User: How does an antibody grip a surface where positively charged arginines lie among hydrophobic and small polar side chains? My target is an HTH hxlR-type domain-containing protein.

Target sequence: MKKTVTGCSVEEAMHLLGGRWRLLIVSYLVDGPQRFNELRRLMPGISQRMLTLDLRALEEAGLIKRTVYPTVPVKVEYSLTEDGSRLEKVVAVVKEFGLWLKDRDAQAADARDSSPELVI

Starting antibody Fv: VH: EVQLVESGGGLVQPGGSLRLSCAASGFTISDYEINWVRQAPGKGLEWVGQILPITPDSTTHYAESVKGRFTISRDDSKNSLYLQMNSLKTEDTAVYYCARLDILKPPSQDYWGQGTTVTVSS VL: DIVMTQTPLSLSVTPGQPASISCKSSQSLLPYMGRIFFNWVLQKPGQSPQRLIYEASNRDSGVPDRFSGSGSGTDFTLKISRVEAEDVGVYYCMQNDDVWTFGQGTKLEIK

The predicted pose of the binder on its target:
């Protein structure tokens, strides 16, 4: 049973995907399986604790899975499940919006440097 | 009841090796992050290393002062953790604790062993 | 690595008086869903360490309410509203956000 305030489908999705790192983790898993320390290196600002908790949350939601390889030493990888692969489109849309934001913010910075004093 | 019991401490010469044990009861050791902490005589607490639970990846991490010399391993069949200490130095003399700090859900409780003493001297 | 720096390193307090210990981390301890992975640990003479405060401000079970923790980011404080004789020992701040790191410890003594 999930706790939602509004019942809106956006709220439902954000319950699983909220936070700074979960969608970013998923985006790296779209490109293939990753180990814990590989994800750490891809996300220099994530702490060990944050990554641990987000991986647990994604796994509990059925969006990622662990695969254990019986090598020496033992190798464990994370990958998207079939359900988790549905997030590939979500990641793509979020990336498009992120690119738009970067472009908007770059244009705003250029406009301030060309301030109304210059435009007069 | 959740308990951690350290053992295997003793006197060893510099350059020697020693293996400490941390026996867990009341919980499955592979489900939890377990940390080794040491305390040199008259000094403060120093983190030594950890092993993560099976989820996410059972990786081990070490303090720089022991990296390459100490190895943490887990034997799930004995519900025990080990600290293999090689190339021991006099500065490794300390009481060694294993610890589990619960951070995921109430009741929020920490568990420490009683400690085992390692003395490295010639 | 995250360095934890405590001040003061030693306190001598008259029973019944307040005490305050500060801890500063070398990096901001960012919250995860409102949770800050910062702790206060007490080691009484001759005993194993025992956590007092978890997630910056929550008392562990059995910890008297005269102990309180506060802070966020890089600055954290442990306060004891009225020090009692049983409070003697060494207090450590400790982060468990990225491996573990302890402060140097603050020795609390009774005058």
């Amino acid at each position: 049973m999930k706790k939602t305030v509004t019942g809106c489908s956006v709220e439902e999705a954000m319950h699983l995907l909220g936070g700074r790192w979960r969608l970013l983790i998923v985006s790296y898993l779209v490109d293939g399986p990753q180990r814990f320390n590989e994800l750490r290196r891809l996300m220099p600002g994530i702490s060990q604790r944050m990554l641990t908790l987000d991986l647990r949350a994604l796994e509990e939601a059925g969006l990622i899975k662990r695969t254990v390889y019986p090598t020496v030493p033992v190798k464990v990888e994370y990958s998207l499940t079939e359900d988790g692969s549905r997030l590939e489109k979500v990641v793509a849309v979020v990336k498009e919006f992120g690119l738009w934001l970067k472009d908007r913010d770059a244009q705003a910075a250029d406009a301030r440097d060309s301030s109304p004093e210059l435009v007069i | 009841e959740v308990q951690l019991v350290e053992s295997g401490g003793g006197l060893v010469q510099p350059g020697g090796s020693l293996r400490l044990s941390c026996a867990a009861s009341g919980f499955t050791i592979s489900d939890y992050e377990i940390n080794w902490v040491r305390q040199a005589p008259g000094k403060g607490l120093e983190w030594v290393g950890q092993i993560l639970p099976i989820t996410p990846d059972s990786t081990t991490h070490y303090a720089e002062s022991v990296k390459g010399r100490f190895t943490i391993s887990r034997d799930d069949s004995k519900n025990s953790l080990y600290l293999q200490m090689n190339s021991l130095k006099t500065e490794d003399t300390a009481v060694y604790y294993c610890a589990r700090l619960d951070i995921l859900k109430p009741p929020s409780q920490d568990y420490w062993g009683q400690g085992t003493t390692v003395t490295v001297s010639s | 690595d995250i360095v934890m720096t405590q001040t003061p390193l030693s306190l001598s307090v008259t029973p019944g008086q307040p005490a305050s210990i500060s801890c500063k981390s070398s990096q901001s301890l960012l919250p995860y869903m409102g949770r800050i992975f910062f702790n206060w640990v007490l080691q009484k003479p001759g005993q194993s360490p025992q956590r007092l405060i978890y997630e910056a401000s929550n008392r562990d079970s059995g910890v008297p309410d005269r102990f309180s923790g506060s802070g966020s980011g890089t600055d954290f404080t442990l306060k004891i509203s009225r020090v009692e004789a049983e409070d003697v020992g060494v207090y450590y701040c400790m982060q468990n956000d990225d491996v573990w790191t302890f402060g140097q410890g603050t020795k609390l003594e009774i005058k």

Expert: It has to complement the charges and cover the hydrophobic patches without burying unpaired polar groups. All structures and outcomes here are computed predictions, not laboratory measurements. H: and L: mark the antibody's heavy and light chains, each numbered sequentially, and target residues carry no prefix.

In the starting model, H:E33 forms a salt bridge with R49, and L:D98 forms one with R40. CDR-H2 lies against F36, while CDR-L1 covers helical residues around L53. Each mutant is built on, and compared with, the best design so far, called the reference.

User: L:V99 in CDR-L3 only grazes Q48. What does L:V99I do?

Expert: It is expected to help, and becomes the reference. The isoleucine has no stable target contact, so the benefit is probably indirect. Elsewhere, L:Y32 meets W21 and gives up its hydrogen bond to R22, while L:M33 reaches L53.

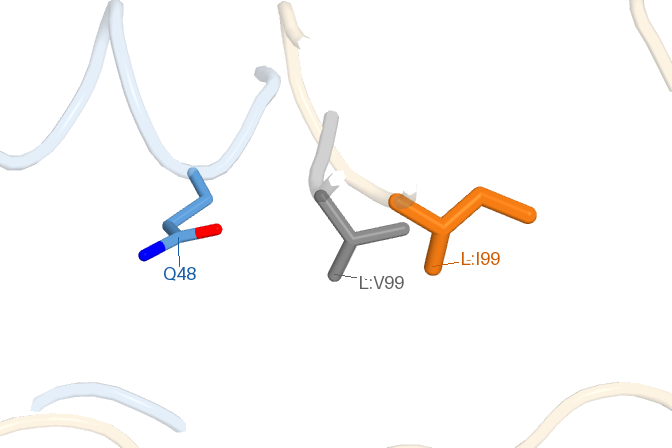
L:V99I beside Q48, with the old side chain gray, the new one orange and target residues blue. Here and below, any dashes link polar atoms that lie close in one sampled model; the text counts only contacts that most of the models share.

User: H:D57 in CDR-H2 forms a salt bridge with R35 and touches F36 and V76. What about H:D57T?

Expert: This mutant scores far below the reference. Its placement on the target is too uncertain to describe contacts, but removing the charge that pairs with R35 is a plausible cause.

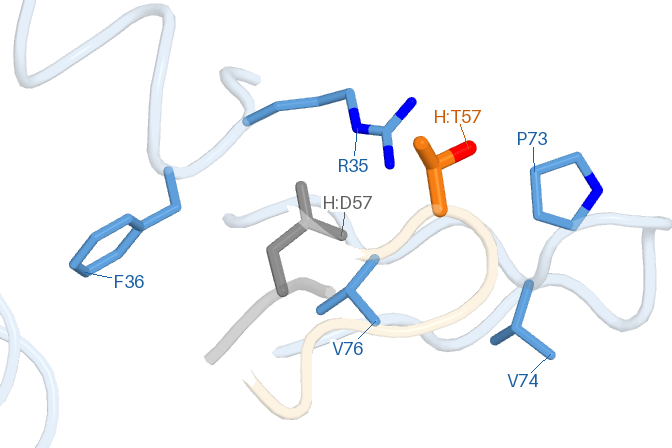
H:D57T overlaid on the reference pose, near R35, F36 and V76.

User: Next door, H:P56 rests on F36, and its backbone hydrogen-bonds to Y78. How does H:P56E fare?

Expert: It comes out ahead in the prediction and is carried forward. Glutamate stays against F36 and hydrogen-bonds to T52. The H:T55 backbone now bonds to Y78, and H:D57 to the backbone of N37, although some neighboring packing is lost. Removing proline's rigid ring may let the loop settle better.

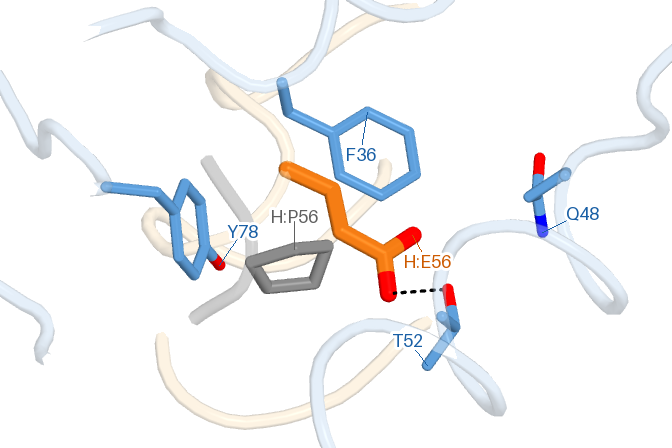
H:P56E with F36, Q48, T52 and Y78.

User: H:D57 now engages both R35 and N37. What happens with H:D57N?

Expert: The predicted effect is negative. Asparagine touches R35, F36 and N37 and bonds to the backbone of the latter two, but the salt bridge is gone. Since the shape hardly changes, this suggests that the charge matters.

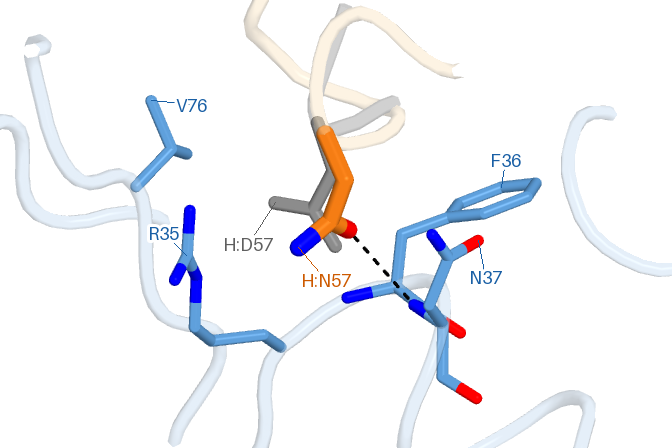
H:D57N among R35, F36, N37 and V76.

User: And H:E56I, replacing the glutamate that touches F36 and bonds to T52?

Expert: That mutant is predicted to bind much more weakly. Isoleucine contacts F36 and Q48 without bonding to T52, and H:D57 loses its packing against N37. A branched hydrophobic side chain probably fits this partly polar spot poorly.

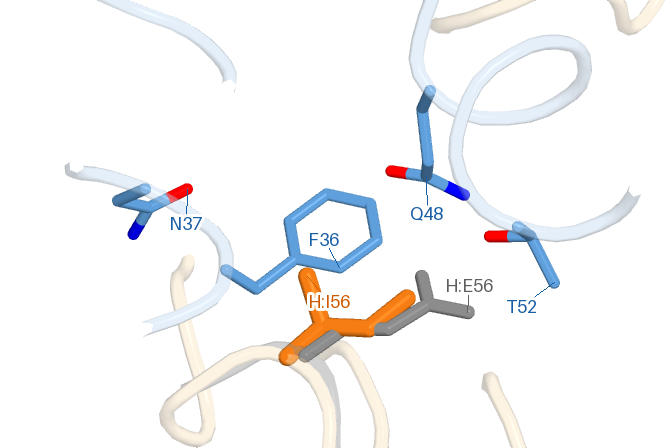
H:E56I with F36, N37, Q48 and T52.

User: L:D97 in CDR-L3 hydrogen-bonds to S47 and, backbone to backbone, to R49. What does L:D97T change?

Expert: It scores about level with the reference, which stays. Threonine only brushes S47, Q48 and R49, and the H:E33 bond to Q48 and the H:L104 contact with R56 disappear. The contacts do not explain why this costs so little.

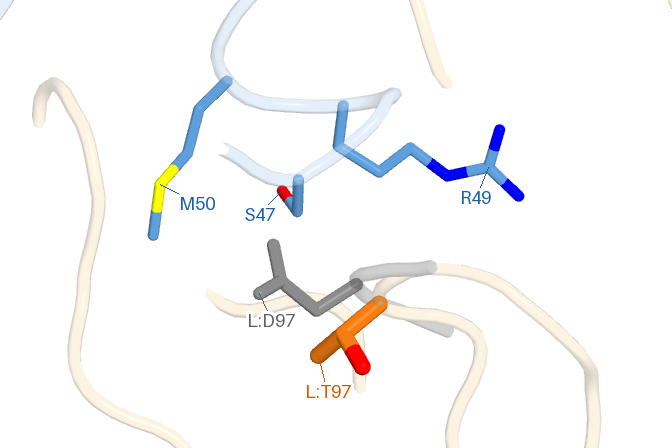
L:D97T beside S47, R49 and M50.

User: L:F37 in CDR-L1 lies against R49 and L53. How does L:F37Q compare?

Expert: It comes out behind in the prediction. Glutamine keeps R49 but loses L53, probably because a polar amide covers leucine less well than a phenyl ring does.

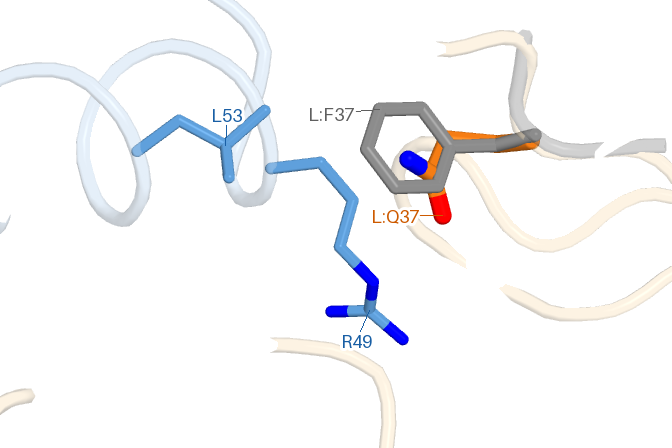
L:F37Q with R49 and L53.

User: What if the ring facing R49 and L53 gains a hydroxyl, in L:F37Y?

Expert: That is expected to hurt as well. Tyrosine also retains only R49, and L:D97 loses its backbone bond to that arginine. Both replacements add polarity and lose L53, suggesting a preference for a nonpolar ring.

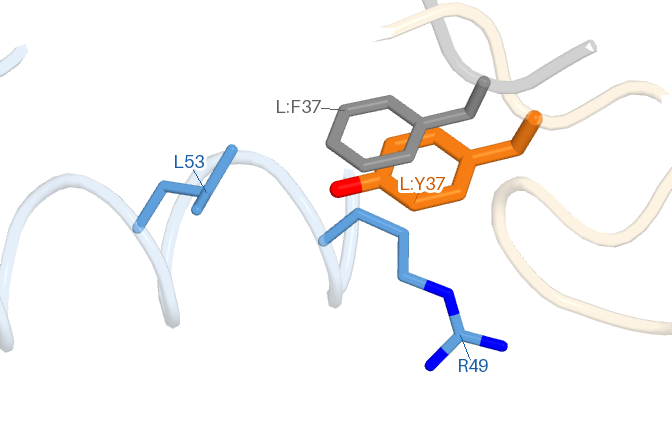
L:F37Y with R49 and L53.

User: In the same loop, L:Y32 touches W21, M50 and D54 and hydrogen-bonds to D54. What about L:Y32R?

Expert: The predicted effect is strongly negative. Arginine keeps M50 but leaves W21 and D54, bonding instead to S47, while L:D97 loses a bond to that serine. Added packing by H:E56 and L:M33 does not compensate. Tyrosine likely suits the site by offering both a flat hydrophobic face and a well-placed hydroxyl.

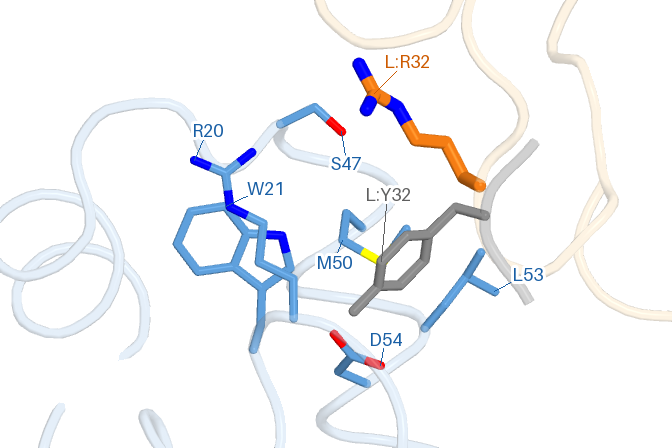
L:Y32R amid W21, S47, M50 and D54.

User: Returning to L:D97 and its bonds to S47 and R49, how does L:D97E do?

Expert: The prediction is essentially unchanged, so aspartate stays. Glutamate makes only glancing contact with S47, Q48 and R49. Together with threonine, it suggests that the aspartate's bonds add little net benefit.

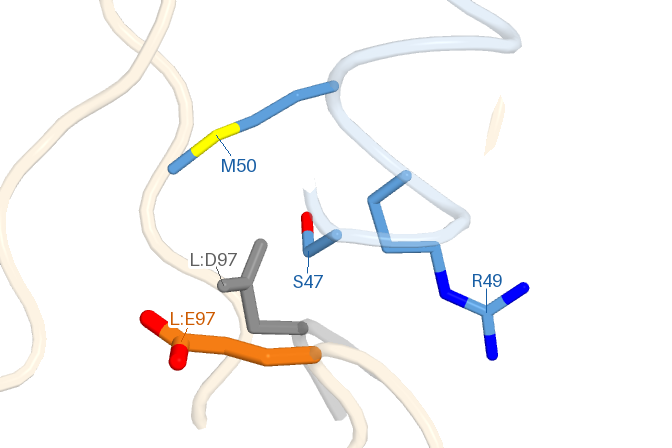
L:D97E beside S47, R49 and M50.

User: H:E56 still touches F36 and bonds to T52. What does H:E56S do?

Expert: It is predicted to bind more tightly and becomes the reference. Serine keeps F36 without the T52 bond, so that bond appears dispensable. H:T59 now nestles against N37, L:M33 meets G18, and the L:D98 backbone bonds to Q48. A small polar residue may allow the surrounding loops a closer fit.

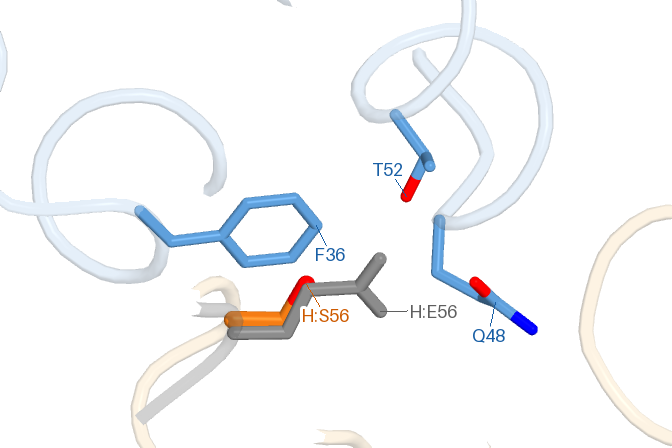
H:E56S with F36, Q48 and T52.

User: L:I99 has no lasting contact with the target. What happens with L:I99D?

Expert: The predicted effect is roughly neutral, and isoleucine is kept. Aspartate finds no steady partner either, and backbone bonds from L:D97 to S47 and from L:D98 to Q48 drop out. The position seems peripheral enough to accept very different chemistry.

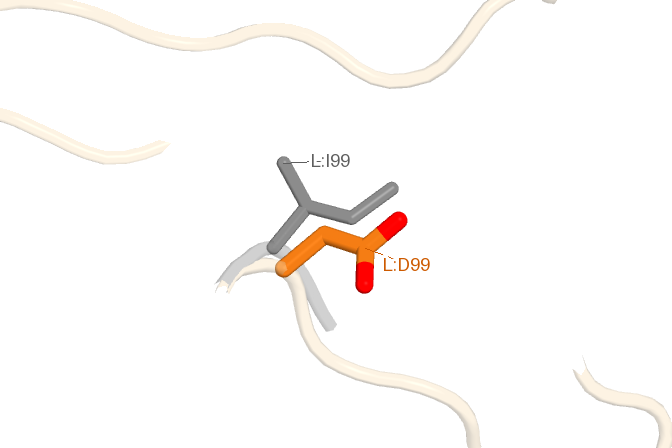
L:I99D, with no target residue near enough to draw.

User: H:S56 sits against F36. How does H:S56F fare?

Expert: It comes out far behind in the prediction. The ring touches F36 and T52, while H:I54 reaches V74 and H:T55 reaches V76. The same CDR-L3 backbone bonds vanish as with L:I99D, so their loss alone is an unlikely explanation. As with isoleucine here, hydrophobic bulk probably disturbs how the loop sits.

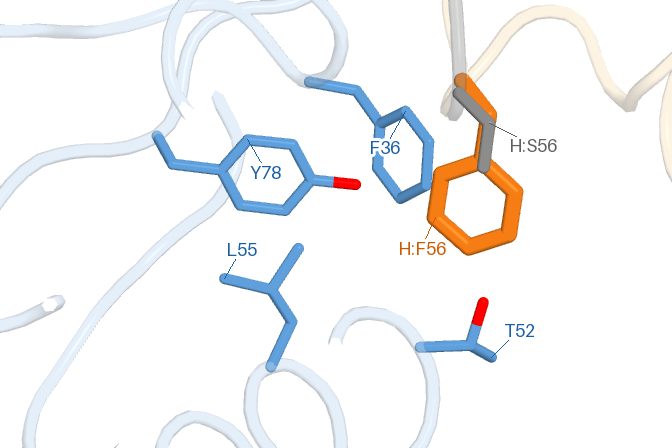
H:S56F with F36, T52, L55 and Y78.

User: H:L52 in CDR-H2 leans on Q48. What about its isomer, in H:L52I?

Expert: It is expected to hurt greatly. Isoleucine contacts F36 and Q48, and H:I54 and H:L104 gain packing. However, H:T59 loses packing against N37, and L:D98 loses its S47 contact and Q48 bond. Branching nearer the backbone may shift the fit across both chains.

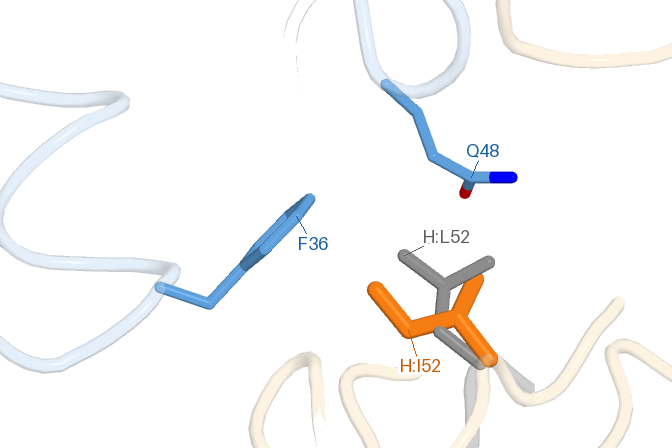
H:L52I beside F36 and Q48.

User: H:L104 in CDR-H3 rests against R56. What does the same swap, H:L104I, do there?

Expert: It scores about the same as the reference and is not adopted. Isoleucine still touches R56, so either shape apparently serves.

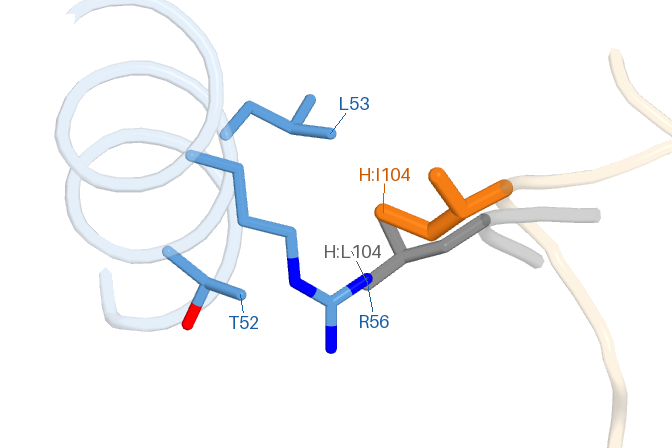
H:L104I near T52, L53 and R56.

User: H:T59 in CDR-H2 touches N37 and hydrogen-bonds to it. How does H:T59L compare?

Expert: It comes out about even, so threonine remains. Leucine lies against F36 and N37, and the added hydrophobic contact may offset the lost bond.

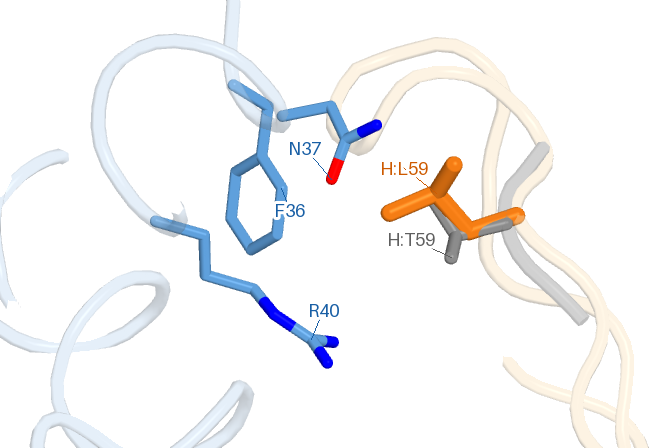
H:T59L with F36, N37 and R40.

User: Which design is best overall?

Expert: The one carrying L:V99I and H:P56S, the latter reached through glutamate. It scores far above the start, and its interface is predicted with moderate confidence.

Final sequence: VH: EVQLVESGGGLVQPGGSLRLSCAASGFTISDYEINWVRQAPGKGLEWVGQILPITSDSTTHYAESVKGRFTISRDDSKNSLYLQMNSLKTEDTAVYYCARLDILKPPSQDYWGQGTTVTVSS VL: DIVMTQTPLSLSVTPGQPASISCKSSQSLLPYMGRIFFNWVLQKPGQSPQRLIYEASNRDSGVPDRFSGSGSGTDFTLKISRVEAEDVGVYYCMQNDDIWTFGQGTKLEIK

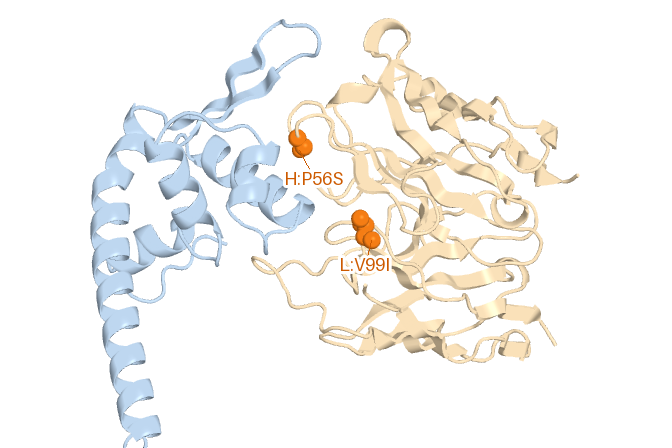
The whole final complex, with the target pale blue, the binder pale orange and side chains that differ from the start as orange spheres.

User: What does this target want from a binder?

Expert: In CDR-H2, the predictions favor a negative charge at H:57 facing R35, a small polar residue at H:56 beside F36, and leucine at H:52 against Q48. In CDR-L1, they favor tyrosine at L:32 for W21, M50 and D54, and phenylalanine at L:37 across R49 and L53. The salt bridges from H:E33 to R49 and from L:D98 to R40 appear in both the starting and final models, though no edit tests them.

L:97, L:99, H:59 and H:104 look more tolerant, with isoleucine preferred over valine at L:99. The predictions disfavor neutralizing H:57, placing hydrophobic bulk at H:56, branching near the backbone at H:52, adding polarity at L:37 and putting arginine at L:32.